# A minibinder against an SDR family oxidoreductase

The target is an SDR family oxidoreductase from an Oscillospiraceae bacterium.

Target sequence: MSEAEKATLVVGADSDMGSEIIKGLSGVVIAHYCMYEEKLADLSGDGRKIVAVKGDLSSVEGINAFIGEVSSLGFEIDKLVHLPAAPAAPARFRDFDEARFSRDFNISLMSAALICKAFLPAMAKRKFGRVVFMLTSYNIGVPPKFLTNYVVCKYALEGLMKSLAAEYASKGITVNGTAPSMAETKFLSTLPGLSIEQNANANPTGRNATPADIAPTVLHLLSDNNEYITGAVVPITGGSAF

Starting binder sequence: MRLTLIYDEDADEFYLFDENAPYVRLTREEFEEFARANADDPDIALLVARNRADGVGEVEYRR

In silico complex, binder last:
């Protein structure tokens, strides 16, 4: 009767999006954080236990250290949510900085690749897994100016998602992505003299997306009941992009 | 919180980003109101001054 306890790994859990997803999970949740451990406070309870693990995903060394720590916990990881929390690096392209790009690439894509390399093979052996990547609606149609690193990394992450979906489909694993529109700009709305209504008026619904608009889709894609949706990019945009 | 302000000279518009990638696009009039409304905030004043000088401003906004 010795069977390792199952867990959901949530990478980038120290965000409003991470909190909203975790609230819909049960059992053991391994919650990765980098800077905002306090965002994980009060998430335990109601059939859910949080195991917080710090990780600096800006380098391969930091990613491997994080993977090692998660592995040492002894859980069977059967669900994975990848929510990169890299600080954006907006810039004119003539100011492109390869060191900044490498950092963003490690946080967004290399972390996903190495974490999946570490945990998907065991999911395949057990013939069960659910993997969800956070993508962006910025990659539907014409992307925003000045976000080259973000846009490129999210396209690369979509490519990784589809590649893994194809390879693991026969192994009881689904791999999907959600592509939400611009999330609520809580911080910017606190600055005097700004009107967040400009962005909201561009959306057919008259408002920007919130974590509560996005999390139910993530949770369905993670559910045991999702046996047939794989390789999908699911826009969550209120009709502003598809 | 890192803030970045980029001037788009072809459109005469400004993009204000926070470090999580959300942004607000501002007309010139909206930018000037933002600059005036925050003139007493040293971090925003620096952000604006850098943007006026080079078309790009970046600051670590502290409370």
């Amino acid at each position: 009767m010795s069977e390792a306890e199952k867990a959901t790994l949530v990478v980038g859990a120290d965000s409003d999006m991470g909190s909203e997803i975790i609230k819909g999970l049960s059992g053991v949740v391994i919650a990765h954080y980098c800077m905002y451990e306090e965002k994980l406070a009060d998430l335990s309870g109601d059939g859910r236990k949080i195991v917080a693990v710090k990780g600096d995903l800006s380098s391969v060394e930091g990613i491997n250290a994080f993977i090692g720590e998660v592995s040492s916990l002894g859980f069977e990881i059967d669900k994975l949510v990848h929510l990169p929390a890299a600080p954006a690096a907006p810039a004119r392209f003539r100011d492109f900085d390869e060191a900044r790009f490498s950092r963003d690439f490690n946080i967004s894509l290399m972390s996903a690749a190495l974490i999946c390399k570490a945990f998907l093979p065991a999911m395949a052996k057990r013939k069960f897994g659910r993997v969800v990547f956070m993508l962006t609606s910025y990659n539907i149609g014409v992307p925003p100016k000045f976000l080259t690193n973000y846009v490129v990394c999210k396209y690369a992450l979509e490519g990784l998602m589809k590649s893994l979906a194809a390879e693991y489909a026969s192994k009881g694993i689904t791999v999907n992505g959600t592509a939400p529109s611009m999330a609520e700009t809580k911080f910017l709305s606190t600055l005097p003299g700004l009107s967040i209504e400009q962005n909201a008026n561009a959306n057919p619904t008259g408002r920007n997306a919130t974590p509560a608009d996005i999390a139910p889709t993530v949770l369905h894609l993670l559910s045991d009941n999702n046996e047939y949706i794989t390789g999908a990019v699911v826009p969550i945009t209120g009709g502003s992009a598809f | 919180m890192r803030l970045t302000l980029i001037y788009d000279e072809d459109a005469d518009e400004f993009y204000l980003f926070d470090e999580n990638a959300p942004y607000v696009r501002l007309t010139r009039e909206e930018f000037e109101e933002f600059a005036r409304a925050n003139a007493d905030d040293p971090d925003i004043a620096l952000l604006v001054a850098r943007n006026r000088a080079d078309g790009v401003g970046e600051v670590e906004y502290r409370r």

All structures and binding effects here are model predictions, and experiments might show otherwise.

## Around the target's F187 and L188

The first mutant combines L16Q and F34A in the binder, and the predicted verdict is strongly detrimental. In the starting design, L16 on strand 2 lies against the target's L188 and L194, while F34 on helix 1 meets its L191 and L194. The mutant cannot be placed reliably on the target. A polar amide and a small methyl group are probably poor partners for this cluster of leucines, although their effects cannot be separated. The starting design remains the current lead.

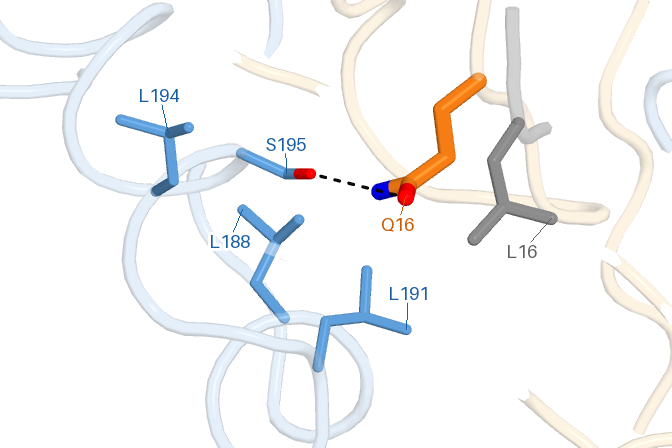
L16Q beside target residues L188, L191 and L194, with the old side chain in gray, the new one in orange and the target's residues in blue. Each close-up shows one of several predicted models, with close polar atoms joined by dashes; the discussion ignores those that don't recur across predictions.

The thing to know about L3M is that it leaves the predicted interaction essentially alone. Leucine and methionine at this strand 1 position both rest on the target's F187, as suits nonpolar side chains of similar size. A salt bridge between binder E58 and target R100 disappears at no evident cost. The substitution is not kept.

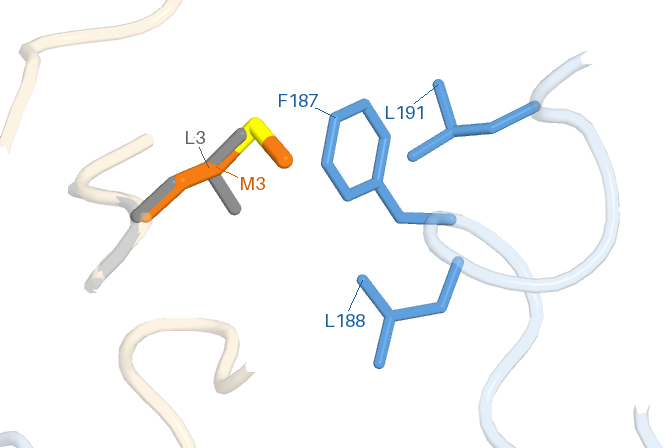
L3M beside target residues F187, L188 and L191.

D18G with A21M leaves the binder's computed hold about where the current lead has it. On strand 2, glycine gives up most of the aspartate's contact with target L188. On strand 3, methionine keeps the alanine's backbone hydrogen bond to target Y138 and its contact with Y150, and also reaches the target's A88 and L147. The binder's E58 again loses its salt bridge. Gains and losses may cancel, or each may be small, and neither substitution is retained.

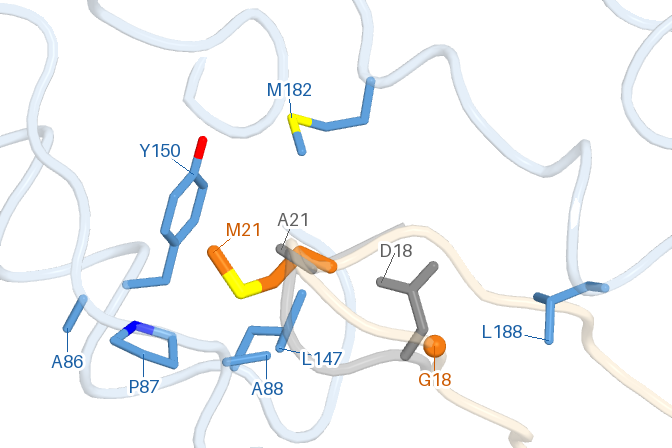
D18G and A21M with target residues A88, L147, Y150 and L188.

The Y61D mutant's modelled grip is no tighter or looser than before. The tyrosine on strand 4 touches the target's F187 and L191, whereas aspartate reaches only F187. The ring therefore seems dispensable, but the current lead stays unchanged.

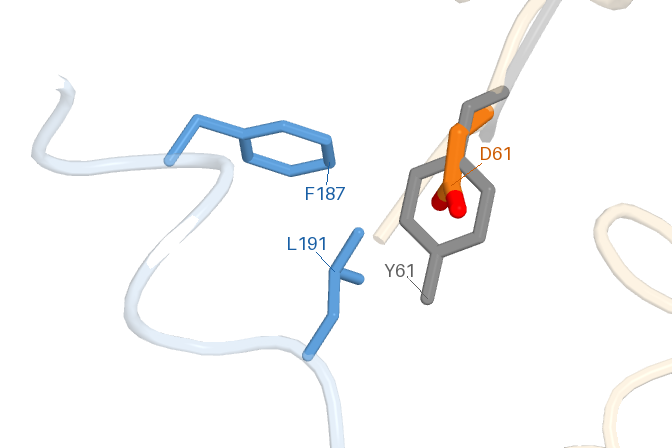
Y61D next to target residues F187 and L191.

## The target's F146 loop and its neighbours

Next comes I6F, on strand 1, and predicted affinity worsens. Phenylalanine meets the same target residues as isoleucine: P90, A91 and F146. Elsewhere, binder D54 and V56 lose their contacts with target R92, and binder E30 loses its hydrogen bond to target Q198. The larger ring may shift how the binder sits without finding a new partner. Isoleucine stays.

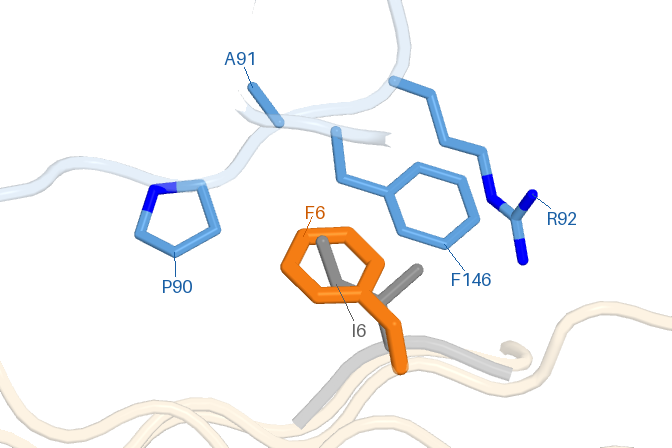
I6F among target residues P90, A91, R92 and F146.

Introducing Y15W and Y61H increases the binder's predicted affinity. On strand 2, tyrosine touches only the target's F146, while the broader tryptophan spreads across P144, K145 and F146. H61 keeps target F187 but lets go of L191, and the hydrogen bond from binder E30 to target Q198 is lost. Wider coverage of the loop is a plausible source of the gain, though neither substitution is tested alone. This mutant becomes the current lead.

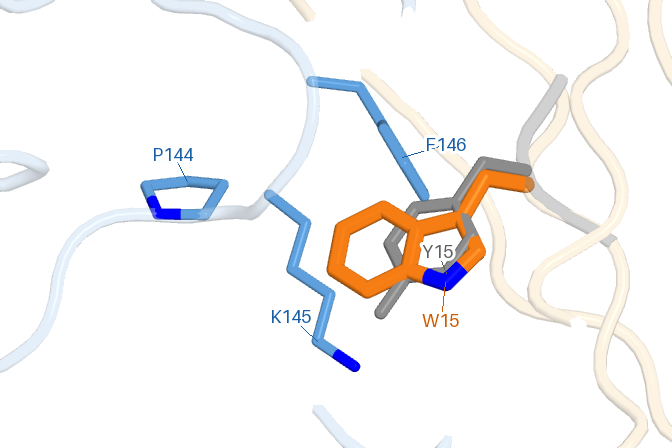
Y15W alongside target residues P144, K145 and F146.

For A21Y, the computed verdict is inconsequential. Tyrosine preserves the alanine's links to target Y138 and Y150, adds contact with the target's A86, P87, A88 and L147, and forms a hydrogen bond to the A86 backbone. There is evidently room for a ring, but the contacts do not explain why it brings no gain. Alanine is retained.

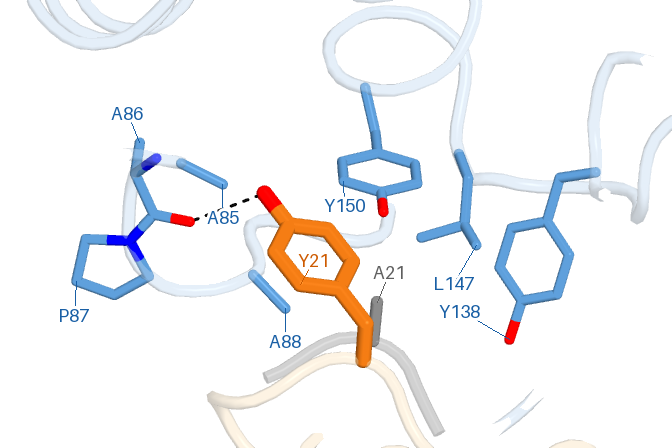
A21Y with target residues A86, P87, A88, Y138, L147 and Y150.

## The binder's strands and the rim near target Q198

The pair M1I and L26D weakens the predicted interaction. Isoleucine on strand 1 still leans on target F187, as methionine does. On strand 3, aspartate trades the leucine's contact with target L194 for a hydrogen bond to S195. Binder F34 also gains target G193, while binder Y23 loses target M182. The new hydrogen bond may not repay the cost of placing a charge beside a leucine, although M1I could contribute too. Both are dropped.

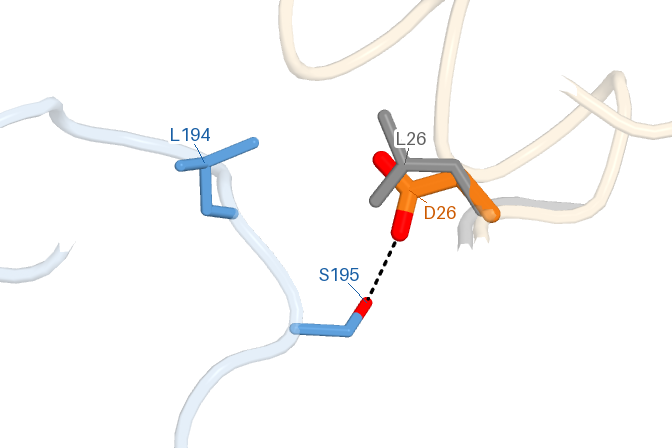
L26D beside target residues L194 and S195.

F17N leaves the expected hold far looser than that of the current lead. The phenylalanine on strand 2 nestles among the target's P90, F146 and L147, and with asparagine no dependable bound arrangement emerges. A small polar side chain presumably cannot fill this nonpolar site, and F17 stays.

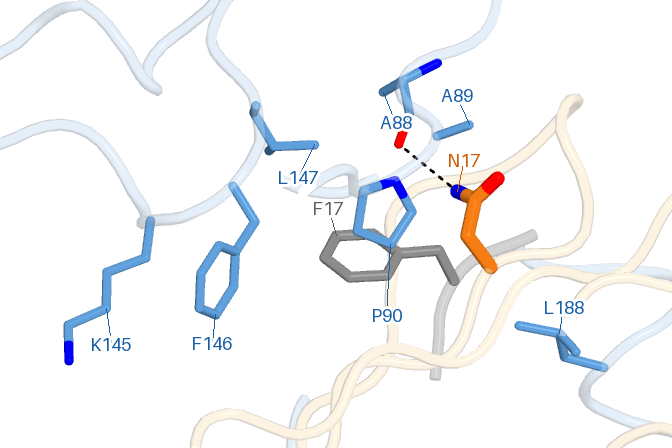
F17N among target residues P90, F146 and L147.

With R25H and G55V, the modelled grip is looser than before. Arginine on strand 3 only grazes the target's N199 and N201, and histidine grazes N199 alone. Loop position 55 remains at the fringe of target R92, but its binder neighbour D54 loses a backbone hydrogen bond to that arginine. Glycine allows backbone angles that valine resists, so a strained loop is one possible cause. The pair is set aside.

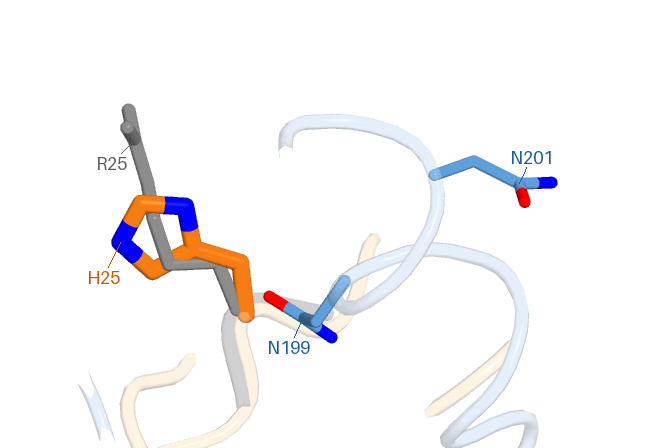
R25H near target residues N199 and N201.

R25K follows, and predicted affinity is maintained. Lysine keeps the positive charge and brushes target Q198 in place of N199 and N201, while binder I44 gains contact with target L191. Position 25 appears peripheral, and the current lead keeps its arginine.

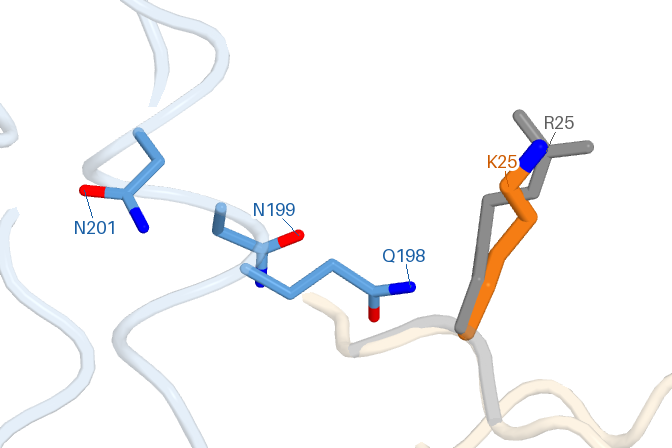
R25K near target residues Q198, N199 and N201.

Introducing E30W into helix 1 leaves computed affinity essentially unchanged. Glutamate scarcely reaches the target's G193, whereas tryptophan lies against its S195 and Q198. Covering these polar residues with a large ring probably offers little hydrophobic reward. The substitution is not adopted.

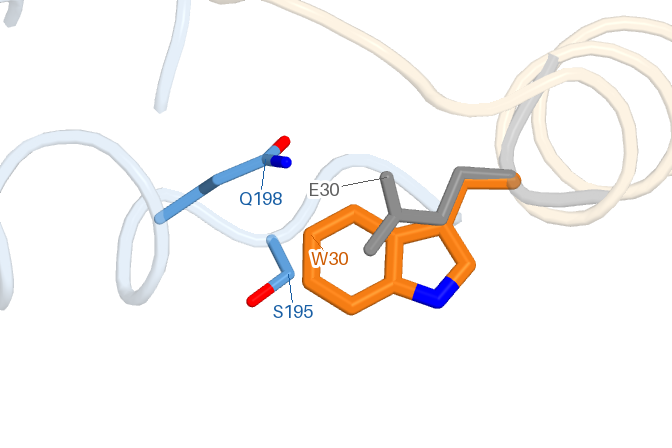
E30W beside target residues S195 and Q198.

## Around the target's A88 and P90

The predicted verdict on F17M with I44V is detrimental. Methionine reaches the same target residues as phenylalanine, P90, F146 and L147, and position 44 on helix 2 has no lasting target contact in either form. Binder P22 gains target L188, while P22 and its neighbour Y23 both lose target M182. A flexible chain may fill the site less well than a flat ring, in keeping with F17N, but an effect of I44V on the binder's fold is not excluded. Neither is kept.

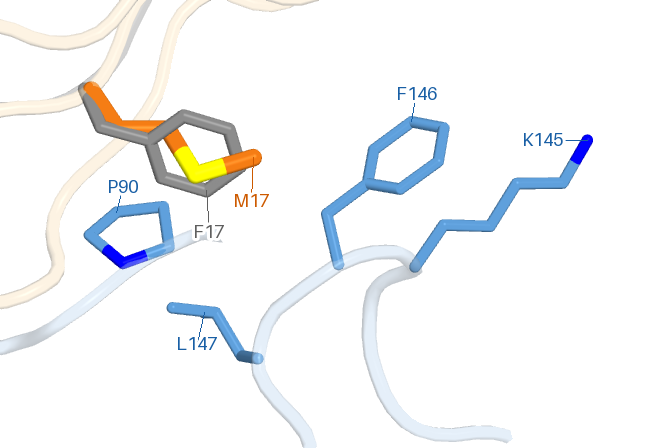
F17M among target residues P90, K145, F146 and L147.

The main point about E19P is that it leaves the modelled interaction much as it is. This loop residue bonds to target A88 backbone to backbone both before and after, presumably through its carbonyl, since proline has no amide hydrogen to donate. Binder V24 also picks up target N199. The side chain seems to matter little, and glutamate stays.

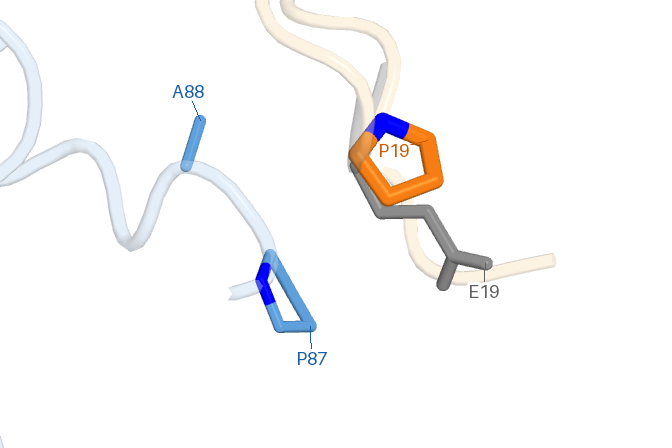
E19P next to target residues P87 and A88.

Together, I6L and L16P leave the predicted hold far looser than the current lead's. I6 ordinarily meets the target's P90, A91 and F146, and L16 its L188 and L194, but the mutant yields no trustworthy complex. Proline tends to disrupt a β-strand and also removes the leucine's nonpolar reach. Both mutants that replace L16 fare very poorly, which implicates it without isolating it. The pair is discarded.

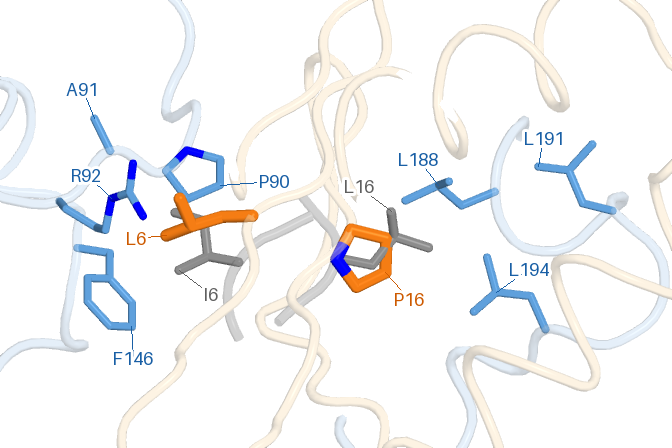
I6L and L16P with target residues P90, A91, F146, L188 and L194.

## The binder's third strand and helices

The P22A mutant's computed grip is tighter than before. Proline on strand 3 touches the target's M182, A183 and T185, while alanine touches only M182, so added contact cannot explain the gain. Alanine frees the backbone from the proline ring and restores an amide hydrogen, which may let the strand settle more comfortably. This mutant becomes the current lead.

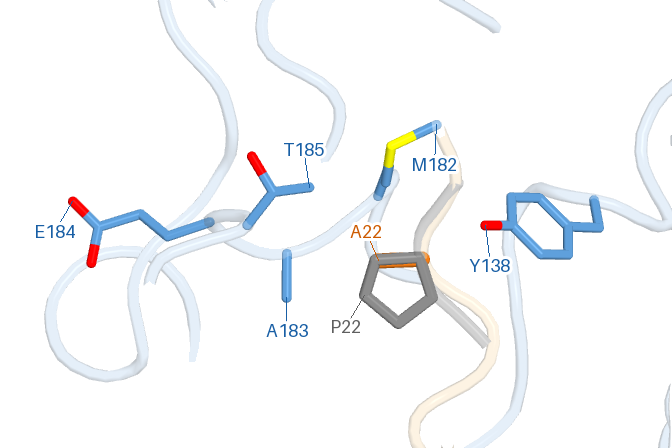
P22A beside target residues Y138, M182, A183 and T185.

Next is A21R, and predicted affinity worsens. Arginine keeps the links to target Y138 and Y150, reaches A88 and L147, and forms a hydrogen bond to the target's A86 backbone. Binder I6 gains target R92 and binder A22 gains target T185, but binder L16 loses target L194. Methionine and tyrosine are tolerated here in earlier leads, so bulk alone is an unlikely cause. Partial burial of a charge, or the lost leucine contact, is more plausible. Alanine stays.

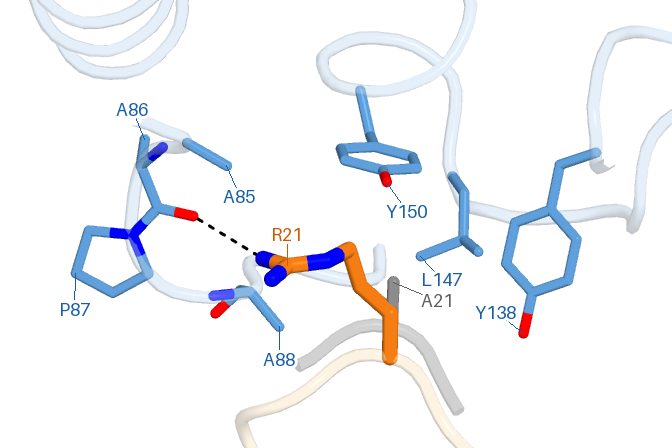
A21R with target residues A86, A88, Y138, L147 and Y150.

Introducing E30Q and D43E leaves expected affinity about the same. Glutamine, like glutamate, only skims the target's G193 and Q198, and position 43 on helix 2 makes no persistent target contact with either acid. Such conservative changes at the margins probably alter little, and neither is carried forward.

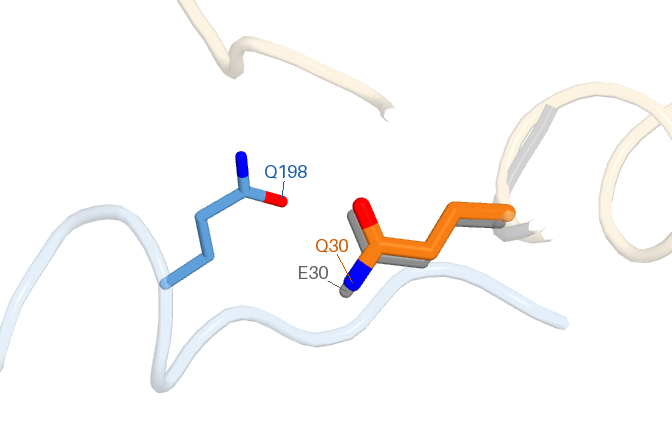
E30Q near target residue Q198.

## The interface as a whole

The best design carries Y15W, P22A and Y61H. It is predicted to bind far better than the starting design, and its interface is modelled with confidence.

Final binder sequence: MRLTLIYDEDADEFWLFDENAAYVRLTREEFEEFARANADDPDIALLVARNRADGVGEVEHRR

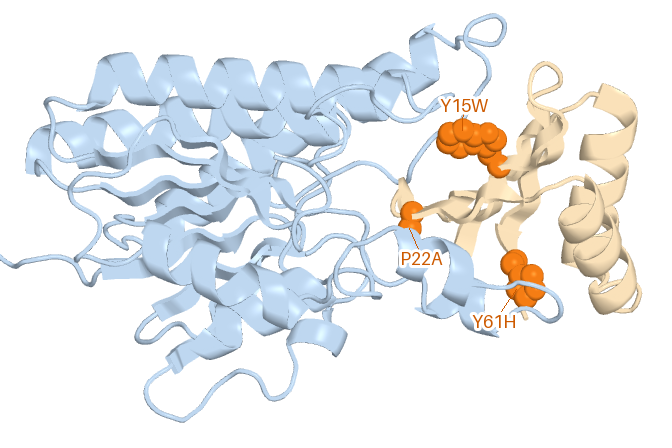
The final complex, with the target in pale blue, the binder in pale orange and the side chains that differ from the start as orange spheres.

The predictions favor a binder that covers two largely nonpolar patches. Against the target's P90 and its loop from P144 to L147, they favor phenylalanine at binder position 17, isoleucine over a bulky ring at 6, and probably a broad tryptophan at 15. Against the target's L188, L191 and L194, they favor hydrophobic side chains at binder positions 16, 26 and 34, although that evidence comes from paired substitutions. Near target M182, alanine is preferred to proline at binder position 22.

Binder positions 3, 19, 25, 30 and 61 each tolerate some change, and extra contact from large rings at 21 or 30 brings no predicted benefit. The clearest things to avoid are a small polar residue at 17, phenylalanine at 6 and arginine at 21. With less certainty, the predictions also disfavor polar or shortened side chains facing the target's leucine cluster, proline at binder position 16, and valine in place of the loop glycine at 55.